# Fitting a minibinder to a fungal lipocalin-like domain

The target, a lipocalin-like domain-containing protein from Crepidotus variabilis, presents a surface made largely of β-strands, with hydrophobic side chains scattered among polar and charged ones. Burying the former is favorable, but burying the latter costs energy unless new partners replace the displaced water. A 90-residue minibinder has to manage both at once.

Target sequence: MPTSDGYIKTTSSGSKFMAVFTINDTNYTFSGPLGGSSQPWNCNNASVTYKSRQKDLTSSRTFEGHVGPRKVRFQLENDVTITGTLDMPIHPPNSVSGTGSWTSNFEIKNAYED

Starting binder: GLRRSKQAVKLKALDGTKIKIKDESIDDSDPDYIKITVTLSIDELEKILSSNSLTLDVLDIKYDKDAKPKATIVPGSDDEAVLIITLKKP

Co-folded model of the target and the binder:
């Protein structure tokens, strides 16, 4: 099972998250609303585990997860797992859930083409 | 010294929404690449990610428009992220 390194950040309210992993010089970002979260948290060190990046790290995926006291774990519906080490401990720990979306290889366009 | 400069980098999401840039820098010291570093709030970055597209306008900088730019996202402080865009020199 391949594993790739990255990070997870949340918005200042803790209501949204963004997880970013670099795989073969390509950013794979999983992001969306974060149900059940009540405070912001970050993981400067996180990992994603998958079988096939092109098949697994795509589309919208539901997830369930757990935050705290020192670690984060998201279990996606397609056997993808995202784990991380919290930069600061969280007390009390809590469960989270939601639907995130994968993006990769977003296009950069020259403004002259507008 | 005193300098008069406009914001050298402009970013738009696919729908034309202007992306607020908190800080920008351009490093052209590499003979082969131009590195553009911009600091965004996560909320602004999500506008880019939700459209899966970013329009880049860079004032007075020449780069190889036939080469695909690369973009890397790294953590910033608190609720900020840093977008690093690498352009190939002509």
């Amino acid at each position: 099972m391949p594993t790739s390194d990255g990070y997870i950040k949340t918005t200042s309210s803790g209501s949204k998250f963004m997880a970013v992993f670099t795989i073969n010089d390509t950013n794979y970002t999983f992001s969306g609303p974060l149900g059940g979260s009540s405070q912001p948290w970050n993981c400067n060190n996180a990992s994603v585990t998958y079988k096939s990046r092109q098949k697994d790290l795509t589309s919208s995926r539901t997830f369930e997860g757990h935050v705290g006291p020192r670690k984060v774990r998201f279990q996606l519906e397609n056997d993808v797992t995202i784990t991380g080490t919290l930069d600061m401990p969280i007390h009390p720990p809590n469960s989270v859930s939601g639907t995130g979306s994968w993006t990769s290889n977003f296009e950069i366009k020259n403004a002259y083409e507008d | 010294g005193l300098r008069r400069s406009k914001q050298a980098v402009k970013l738009k999401a696919l729908d034309g929404t202007k992306i607020k840039i908190k800080d920008e820098s351009i490093d052209d010291s590499d003979p082969d690449y131009i590195k553009i570093t911009v600091t965004l709030s996560i909320d602004e970055l999500e506008k880019i990610l939700s459209s899966n597209s970013l329009t880049l306008d860079v004032l007075d900088i020449k780069y190889d428009k036939d080469a695909k730019p690369k973009a890397t996202i790294v953590p910033g402080s608190d609720d900020e992220a840093v977008l690093i865009i690498t352009l190939k020199k002509p």

None of these binders has been made or tested; all structures and binding effects are predictions. Each round mutates the parent sequence, meaning the best binder so far.

## Round 1: Positions 54 and 71

The binder receives isoleucine in place of Leu54 (strand 4) and glutamate in place of Ala71 (strand 5). The starting design has no reliable docking position, so neither has known contacts. With these mutations, the complex is predicted to be about as stable as before. Its placement remains uncertain, and the parent sequence stands.

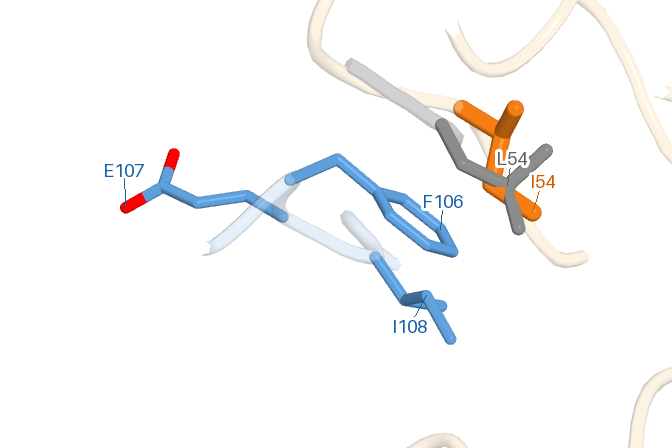
Isoleucine in place of Leu54 near target Phe106, Glu107 and Ile108, with the old side chain gray, the new one orange and target residues blue. These views use one predicted model apiece and draw its polar contacts as dashes; the discussion ignores those that don't recur across predictions.

## Round 2: Positions 14 and 80

Next come aspartate in place of Leu14 (a loop) and arginine in place of Glu80 (strand 6), again without known contacts. If you make both, predicted binding stays roughly put. There is still no dependable interface to interpret, and neither is kept.

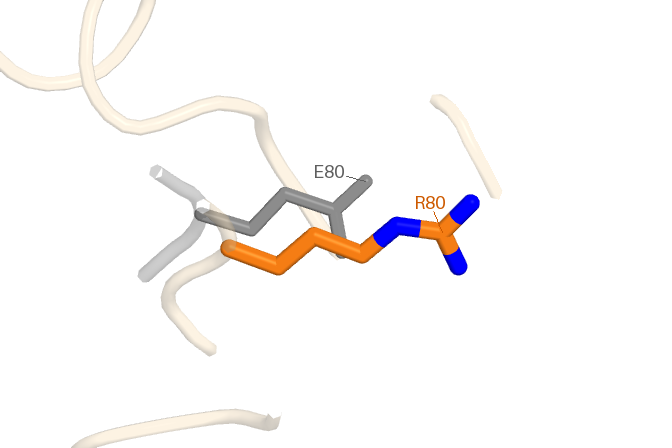
Arginine in place of Glu80, with no target residue close enough to draw.

## Round 3: Position 75

This round puts tyrosine in place of Pro75, a strand 5 residue with no assignable partner. Set against the parent sequence, the variant is predicted to bind more weakly. Its docking is also uncertain, so contacts cannot explain the decline. Proline stays.

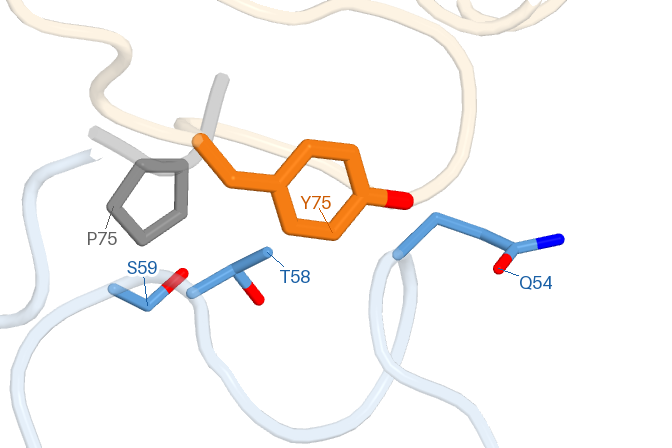
Tyrosine in place of Pro75 near target Gln54, Thr58 and Ser59, with the old binder overlaid on the new pose.

## Round 4: Position 49

Helix 1 takes asparagine in place of Leu49, whose contacts are likewise unknown. The check on predicted affinity shows a rise. A credible pose emerges, with Asn49 hydrogen bonding to the target's Ser31. A polar partner for that hydroxyl may help settle the orientation. This becomes the parent sequence.

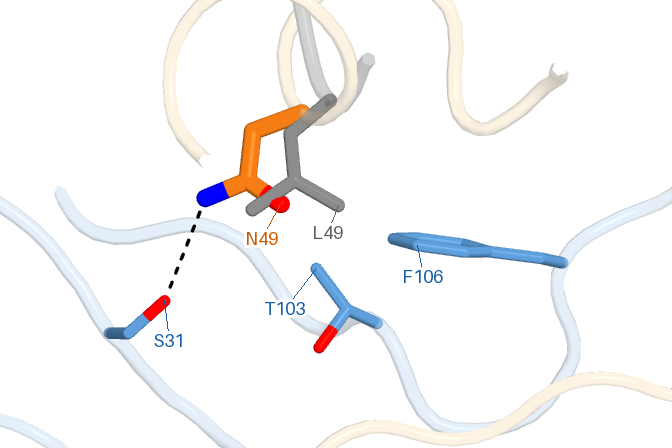
Asparagine in place of Leu49 near target Ser31, Thr103 and Phe106, with the old binder overlaid on the new pose.

## Round 5: Positions 46 and 54

The mutations are aspartate in place of Glu46 (helix 1), which forms a salt bridge with the target's Lys16, and valine in place of Leu54, which rests against the target's Phe106 and Ile108. For this variant, predicted affinity improves.

Asp46 retains the salt bridge. Val54 loses Ile108 but keeps Phe106, along with backbone hydrogen bonds to the target's Glu107 and Lys109. Valine favors strands and may steady that pairing, though the two effects cannot be separated. Both carry forward.

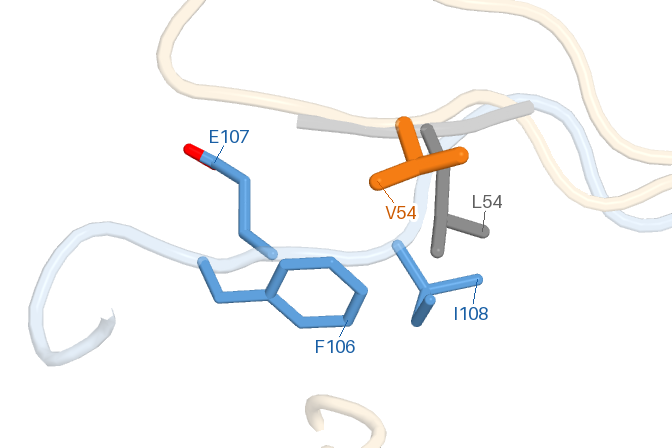
Valine in place of Leu54 beside target Phe106, Glu107 and Ile108.

## Round 6: Positions 14, 49 and 63

The binder gets alanine in place of Leu14, leucine in place of Asn49 and tryptophan in place of the loop residue Tyr63. The originals respectively graze the target's Lys109, hydrogen bond to its Ser31 and brush its Tyr112. As a result of these mutations, predicted affinity essentially holds.

The pose shifts: Leu49 meets the target's Met18 and Thr29, Trp63 meets its Asn110, and Ala14 has no steady partner. Gains may offset losses, so the Ser31 bond looks dispensable in this combination. None is kept.

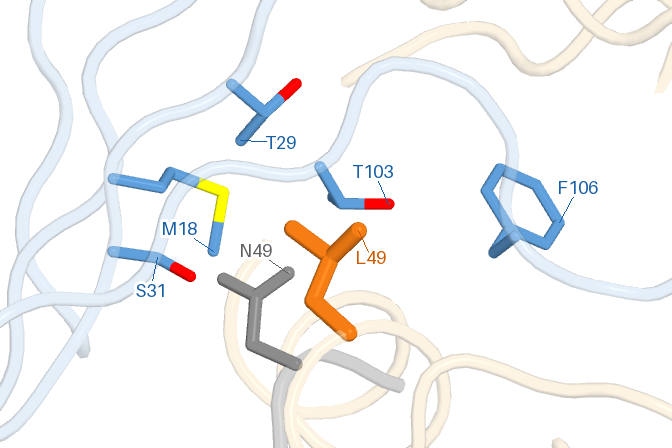
Leucine in place of Asn49 near target Met18, Thr29 and Ser31, with the old binder overlaid on the new pose.

## Round 7: Positions 72 and 83

Here we have glutamine in place of Thr72 (strand 5), which skims the target's Asn27 and Thr29, and arginine in place of Leu83 (strand 6), which lies against its Phe106. Assuming the binder acquires both, the modelled complex is far less stable and loses its defined pose. Forcing a charge into a hydrophobic contact is a plausible cause, though arginine is not tested alone. Both are dropped.

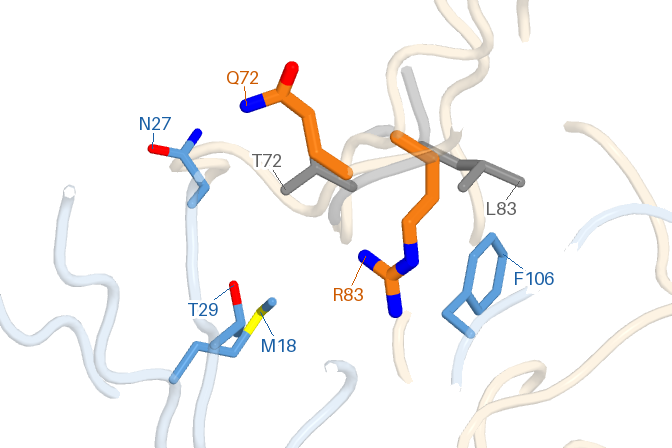
Arginine in place of Leu83 and glutamine in place of Thr72, overlaid on the earlier pose near target Met18, Asn27, Thr29 and Phe106.

## Round 8: Position 81

Strand 6 takes histidine in place of Ala81, which touches the target's Met18. If you make this mutation, predicted binding goes up.

His81 hydrogen bonds to the target's Tyr7 and packs against Tyr7, Lys9 and Met18. The pose shifts, bringing the binder's Ile42 onto the target's Lys9 and Thr10. A ring that both fills space and hydrogen bonds seems suited to this mixed patch. Histidine joins the parent sequence.

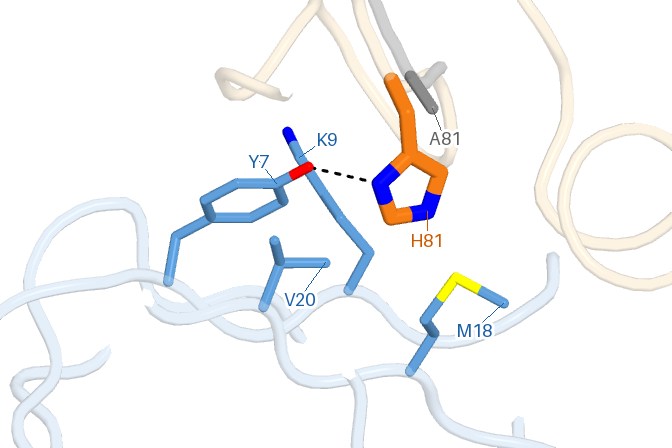
Histidine in place of Ala81 near target Tyr7, Lys9 and Met18, with the old binder overlaid on the new pose.

## Round 9: Positions 46 and 55

This round pairs leucine in place of Asp46, the salt-bridge partner of the target's Lys16, with glutamine in place of Thr55 (strand 4), which touches the target's Ala111. Compared with the parent sequence, the variant is predicted to bind more weakly.

Leu46 reaches the target's Lys16 and Met18 but cannot pair charges, while Gln55 only grazes its Lys109. Either lost interaction could be responsible, and neither mutation is retained.

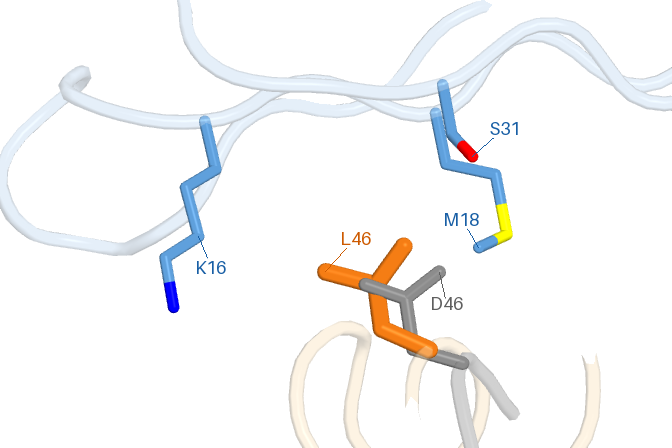
Leucine in place of Asp46 near target Lys16, Met18 and Ser31.

## Round 10: Positions 46 and 71

Now comes glutamate in place of Asp46, which contacts the target's Lys16 and Met18, with glycine in place of Ala71, which touches its Phe106 and bonds through the backbone to its Asn27. Predicted affinity comes back about flat.

Glu46 preserves the salt bridge, suggesting that charge matters more than length. Gly71 gives up Phe106 but keeps the backbone bond. The parent sequence stands.

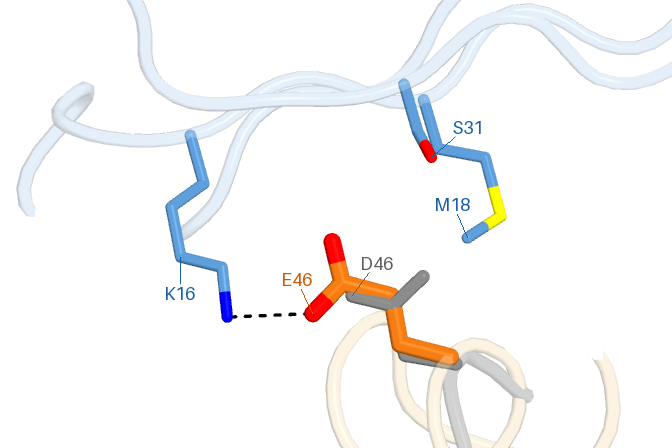
Glutamate in place of Asp46 near target Lys16, Met18 and Ser31.

## Round 11: Position 81

The mutation is leucine in place of His81, which engages the target's Tyr7, Lys9 and Met18. For this variant, predicted affinity declines.

Leu81 makes only slight contact with Met18, and the binder's Ile42 loses its packing on that patch. Since histidine outperforms both alanine and leucine, its flat shape and hydrogen bond probably matter more than hydrophobic bulk. It stays.

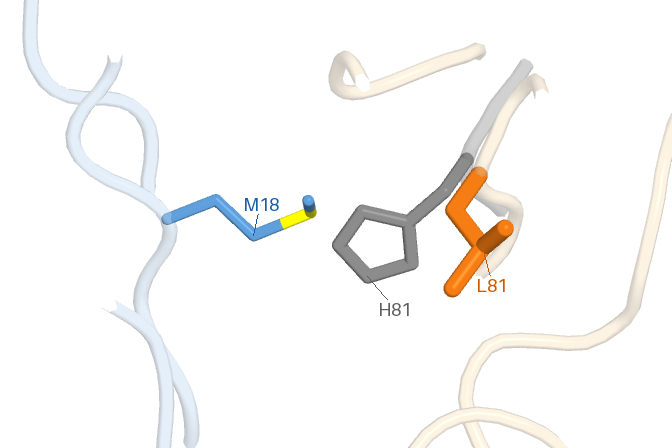
Leucine in place of His81 near target Met18, with the old binder overlaid on the new pose.

## Round 12: Position 42

Helix 1 receives methionine in place of Ile42, which sits against the target's Lys9, Thr10, Thr11 and Met18. As a result, predicted affinity increases.

Met42 keeps those partners and adds the target's Lys16 and Phe17. Its longer, flexible chain probably follows the surface better than branched isoleucine does. The mutation carries forward.

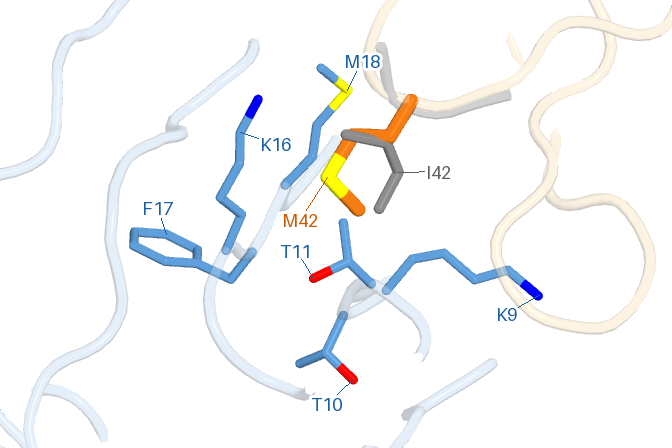
Methionine in place of Ile42 among target Lys9, Thr10, Thr11, Lys16, Phe17 and Met18.

## Round 13: Positions 52 and 63

Two loops change, with lysine in place of Asn52, whose backbone pairs with the target's Glu107, and valine in place of Tyr63, which now hydrogen bonds to its Asn110. With both, the complex is expected to be about as stable as before.

Lys52 keeps the backbone bond, while Val63 scarcely reaches Asn110. A new salt bridge from the binder's Lys70 to the target's Asp25 may compensate. Neither mutation is kept.

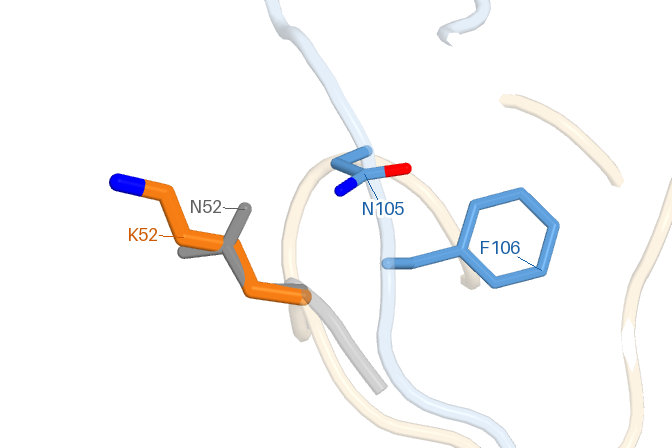
Lysine in place of Asn52 near target Asn105 and Phe106.

## Round 14: Positions 42, 57 and 63

This variant has glutamine in place of Met42, serine in place of Asp57 (strand 4) and phenylalanine in place of Tyr63. The originals contact the target's patch around Met18, its Ala111 and its Asn110, respectively. If you make all three, predicted binding drops sharply.

No reliable pose remains. A polar amide in methionine's snug position is a reasonable suspect, but the other mutations may contribute. All are discarded.

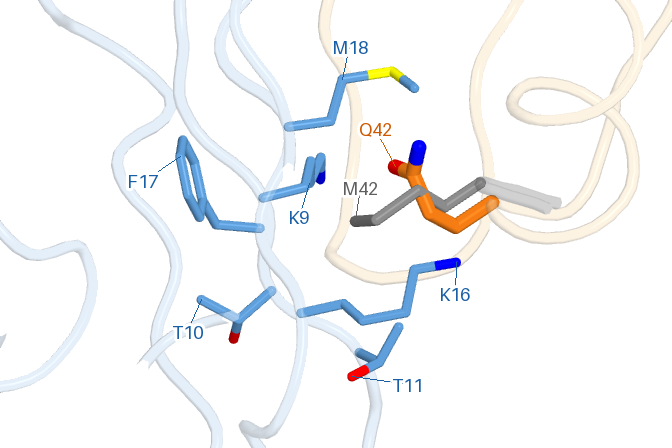
Glutamine in place of Met42, overlaid on the earlier pose near target Lys9, Thr10, Thr11, Lys16, Phe17 and Met18.

## Round 15: Positions 69 and 74

The binder takes isoleucine in place of Pro69, a loop residue against the target's Ile108, and isoleucine in place of Val74 (strand 5), which brushes its Tyr7. The variant and the parent sequence are predicted to bind about equally. Both isoleucines repeat the old contacts, apparently adding little, and neither is kept.

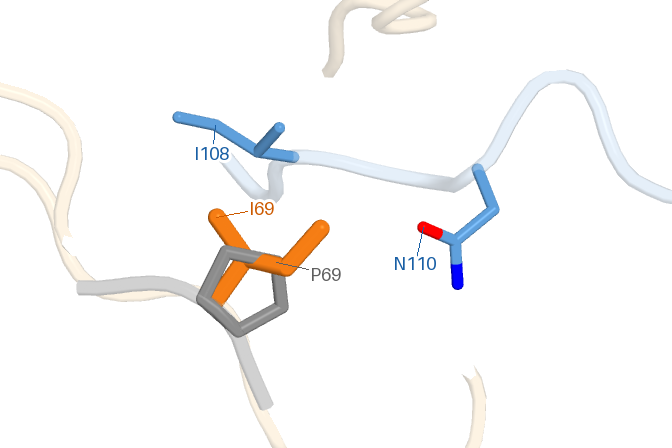
Isoleucine in place of Pro69 near target Ile108 and Asn110.

## Round 16: Positions 71 and 72

Strand 5 gets glutamine in place of Ala71, which contacts the target's Asn27, Phe106 and Ile108, and glutamine in place of Thr72, which grazes Asn27. The affinity prediction comes back higher.

Gln71 keeps those contacts, reaches the target's Asn105 and hydrogen bonds to the Phe106 backbone. Gln72 remains peripheral. The contacts point toward position 71, although it is not isolated. Both carry forward, and Gln72's acceptability here strengthens the suspicion against arginine in round 7.

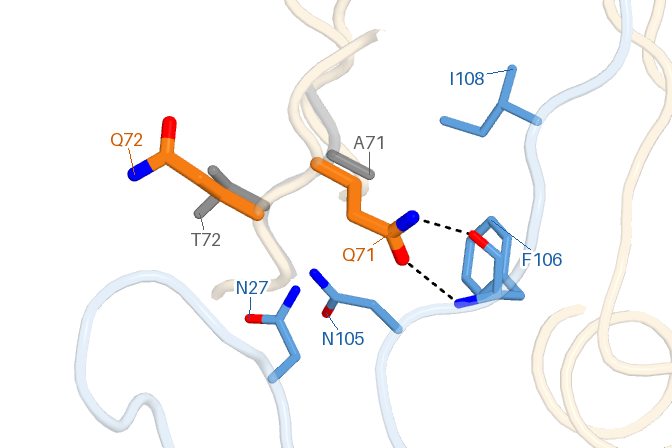
Glutamines in place of Ala71 and Thr72 near target Asn27, Asn105, Phe106 and Ile108.

## Round 17: Position 52

This round puts glycine in place of Asn52, the backbone partner of the target's Glu107. For this variant, predicted affinity holds about steady. The bond survives, as it does with lysine, so the side chain seems to matter little. Asparagine stays.

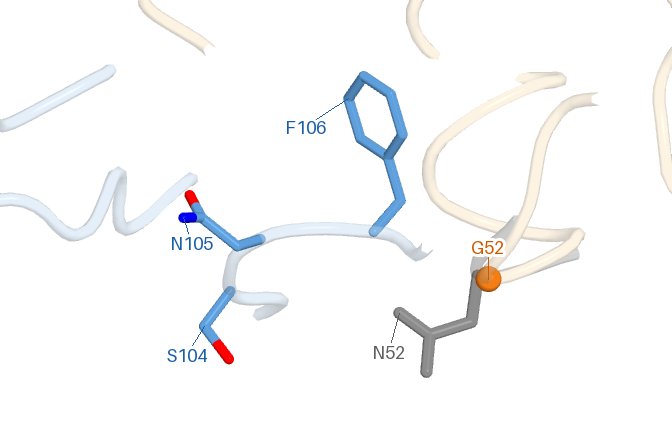
Glycine in place of Asn52 near target Ser104, Asn105 and Phe106.

## Round 18: Positions 13, 63 and 74

The mutations are leucine in place of Ala13, a loop residue without steady contacts; tryptophan in place of Tyr63, which hydrogen bonds to the target's Asn110; and leucine in place of Val74, whose backbone bonds to its Tyr7. As a result, predicted affinity increases.

Leu13 has no steady partner, though the neighboring Leu14 now packs against the target's Lys109. Trp63 lies against Asn110 without the hydrogen bond, and Leu74 keeps its backbone bond. These contacts do not clearly explain the gain. All three carry forward.

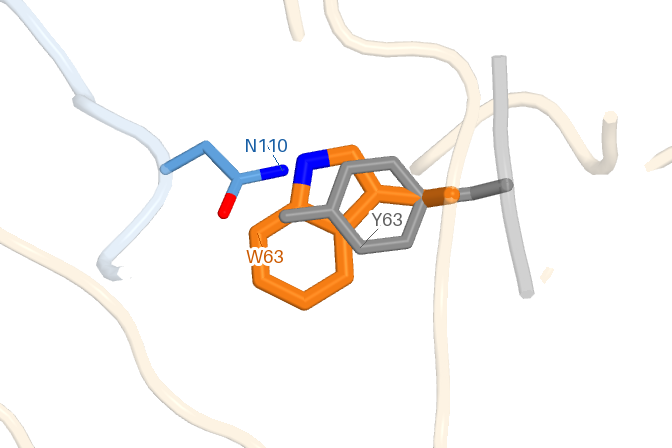
Tryptophan in place of Tyr63 beside target Asn110.

## Round 19: Position 48

Helix 1 receives lysine in place of Ile48, which rests on the target's Phe106. Assuming the binder acquires it, the complex is predicted to be far less stable.

Lys48 still touches Phe106 and adds hydrogen bonds to the target's Thr103 and Ser104 backbone. These probably cannot repay the cost of partly burying a charge beside an aromatic ring. Isoleucine stays.

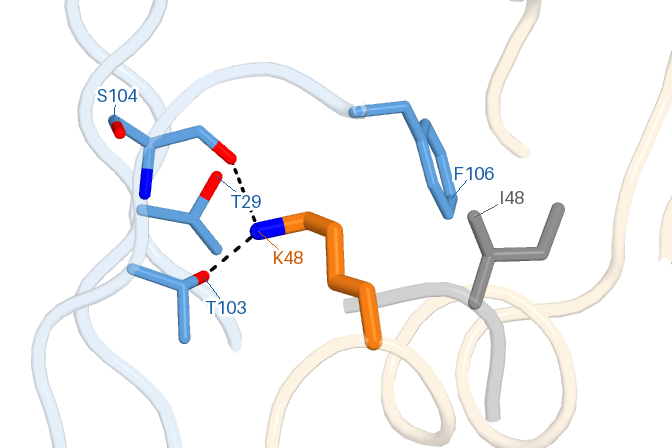
Lysine in place of Ile48 near target Thr29, Thr103, Ser104 and Phe106.

## The final design

The round 18 variant is the best overall, with a confidently modelled interface and predicted binding far better than at the start.

Final binder: GLRRSKQAVKLKLLDGTKIKIKDESIDDSDPDYIKITVTLSMDELDKINSSNSVTLDVLDIKWDKDAKPKQQILPGSDDEHVLIITLKKP

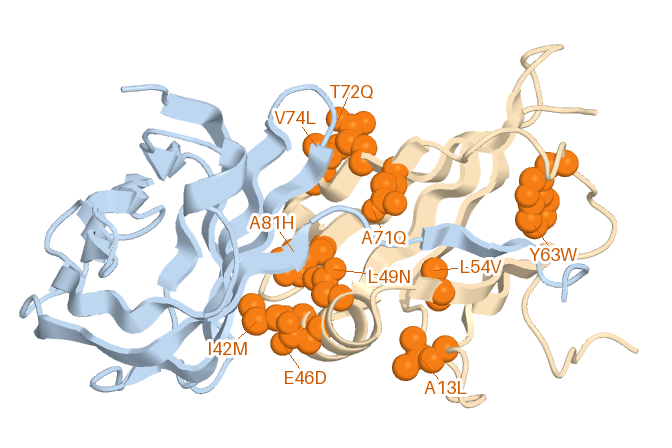
The final complex, with the target pale blue, the binder pale orange and side chains that differ from the start as orange spheres.

## What this target wants

The predictions favor hydrophobic cover for the target's Phe106 and Ile108, supplied by the binder's Ile48, Val54, Leu56, Leu83 and Ile85. Alongside it, the binder's backbone at 52, 54 and 56 pairs with the target's Glu107, Lys109 and Ala111.

Around the target's Met18, they favor a flexible, nonpolar methionine at binder position 42, a hydrogen-bonding histidine at 81 facing the target's Tyr7, and acidic residues at 43 and 46 opposite its Lys16. Asparagine at binder position 49 accompanies the first credible pose, though it ends up against the target's Thr103 instead of Ser31. Glutamine at 71 appears useful for reaching the target's backbone, while the side chain at 52 seems freely variable.

The predictions argue most clearly against lysine at binder position 48 and leucine at 81. Arginine at 83, glutamine at 42 and removing the charge at 46 also look unfavorable, although each is tried only alongside other mutations.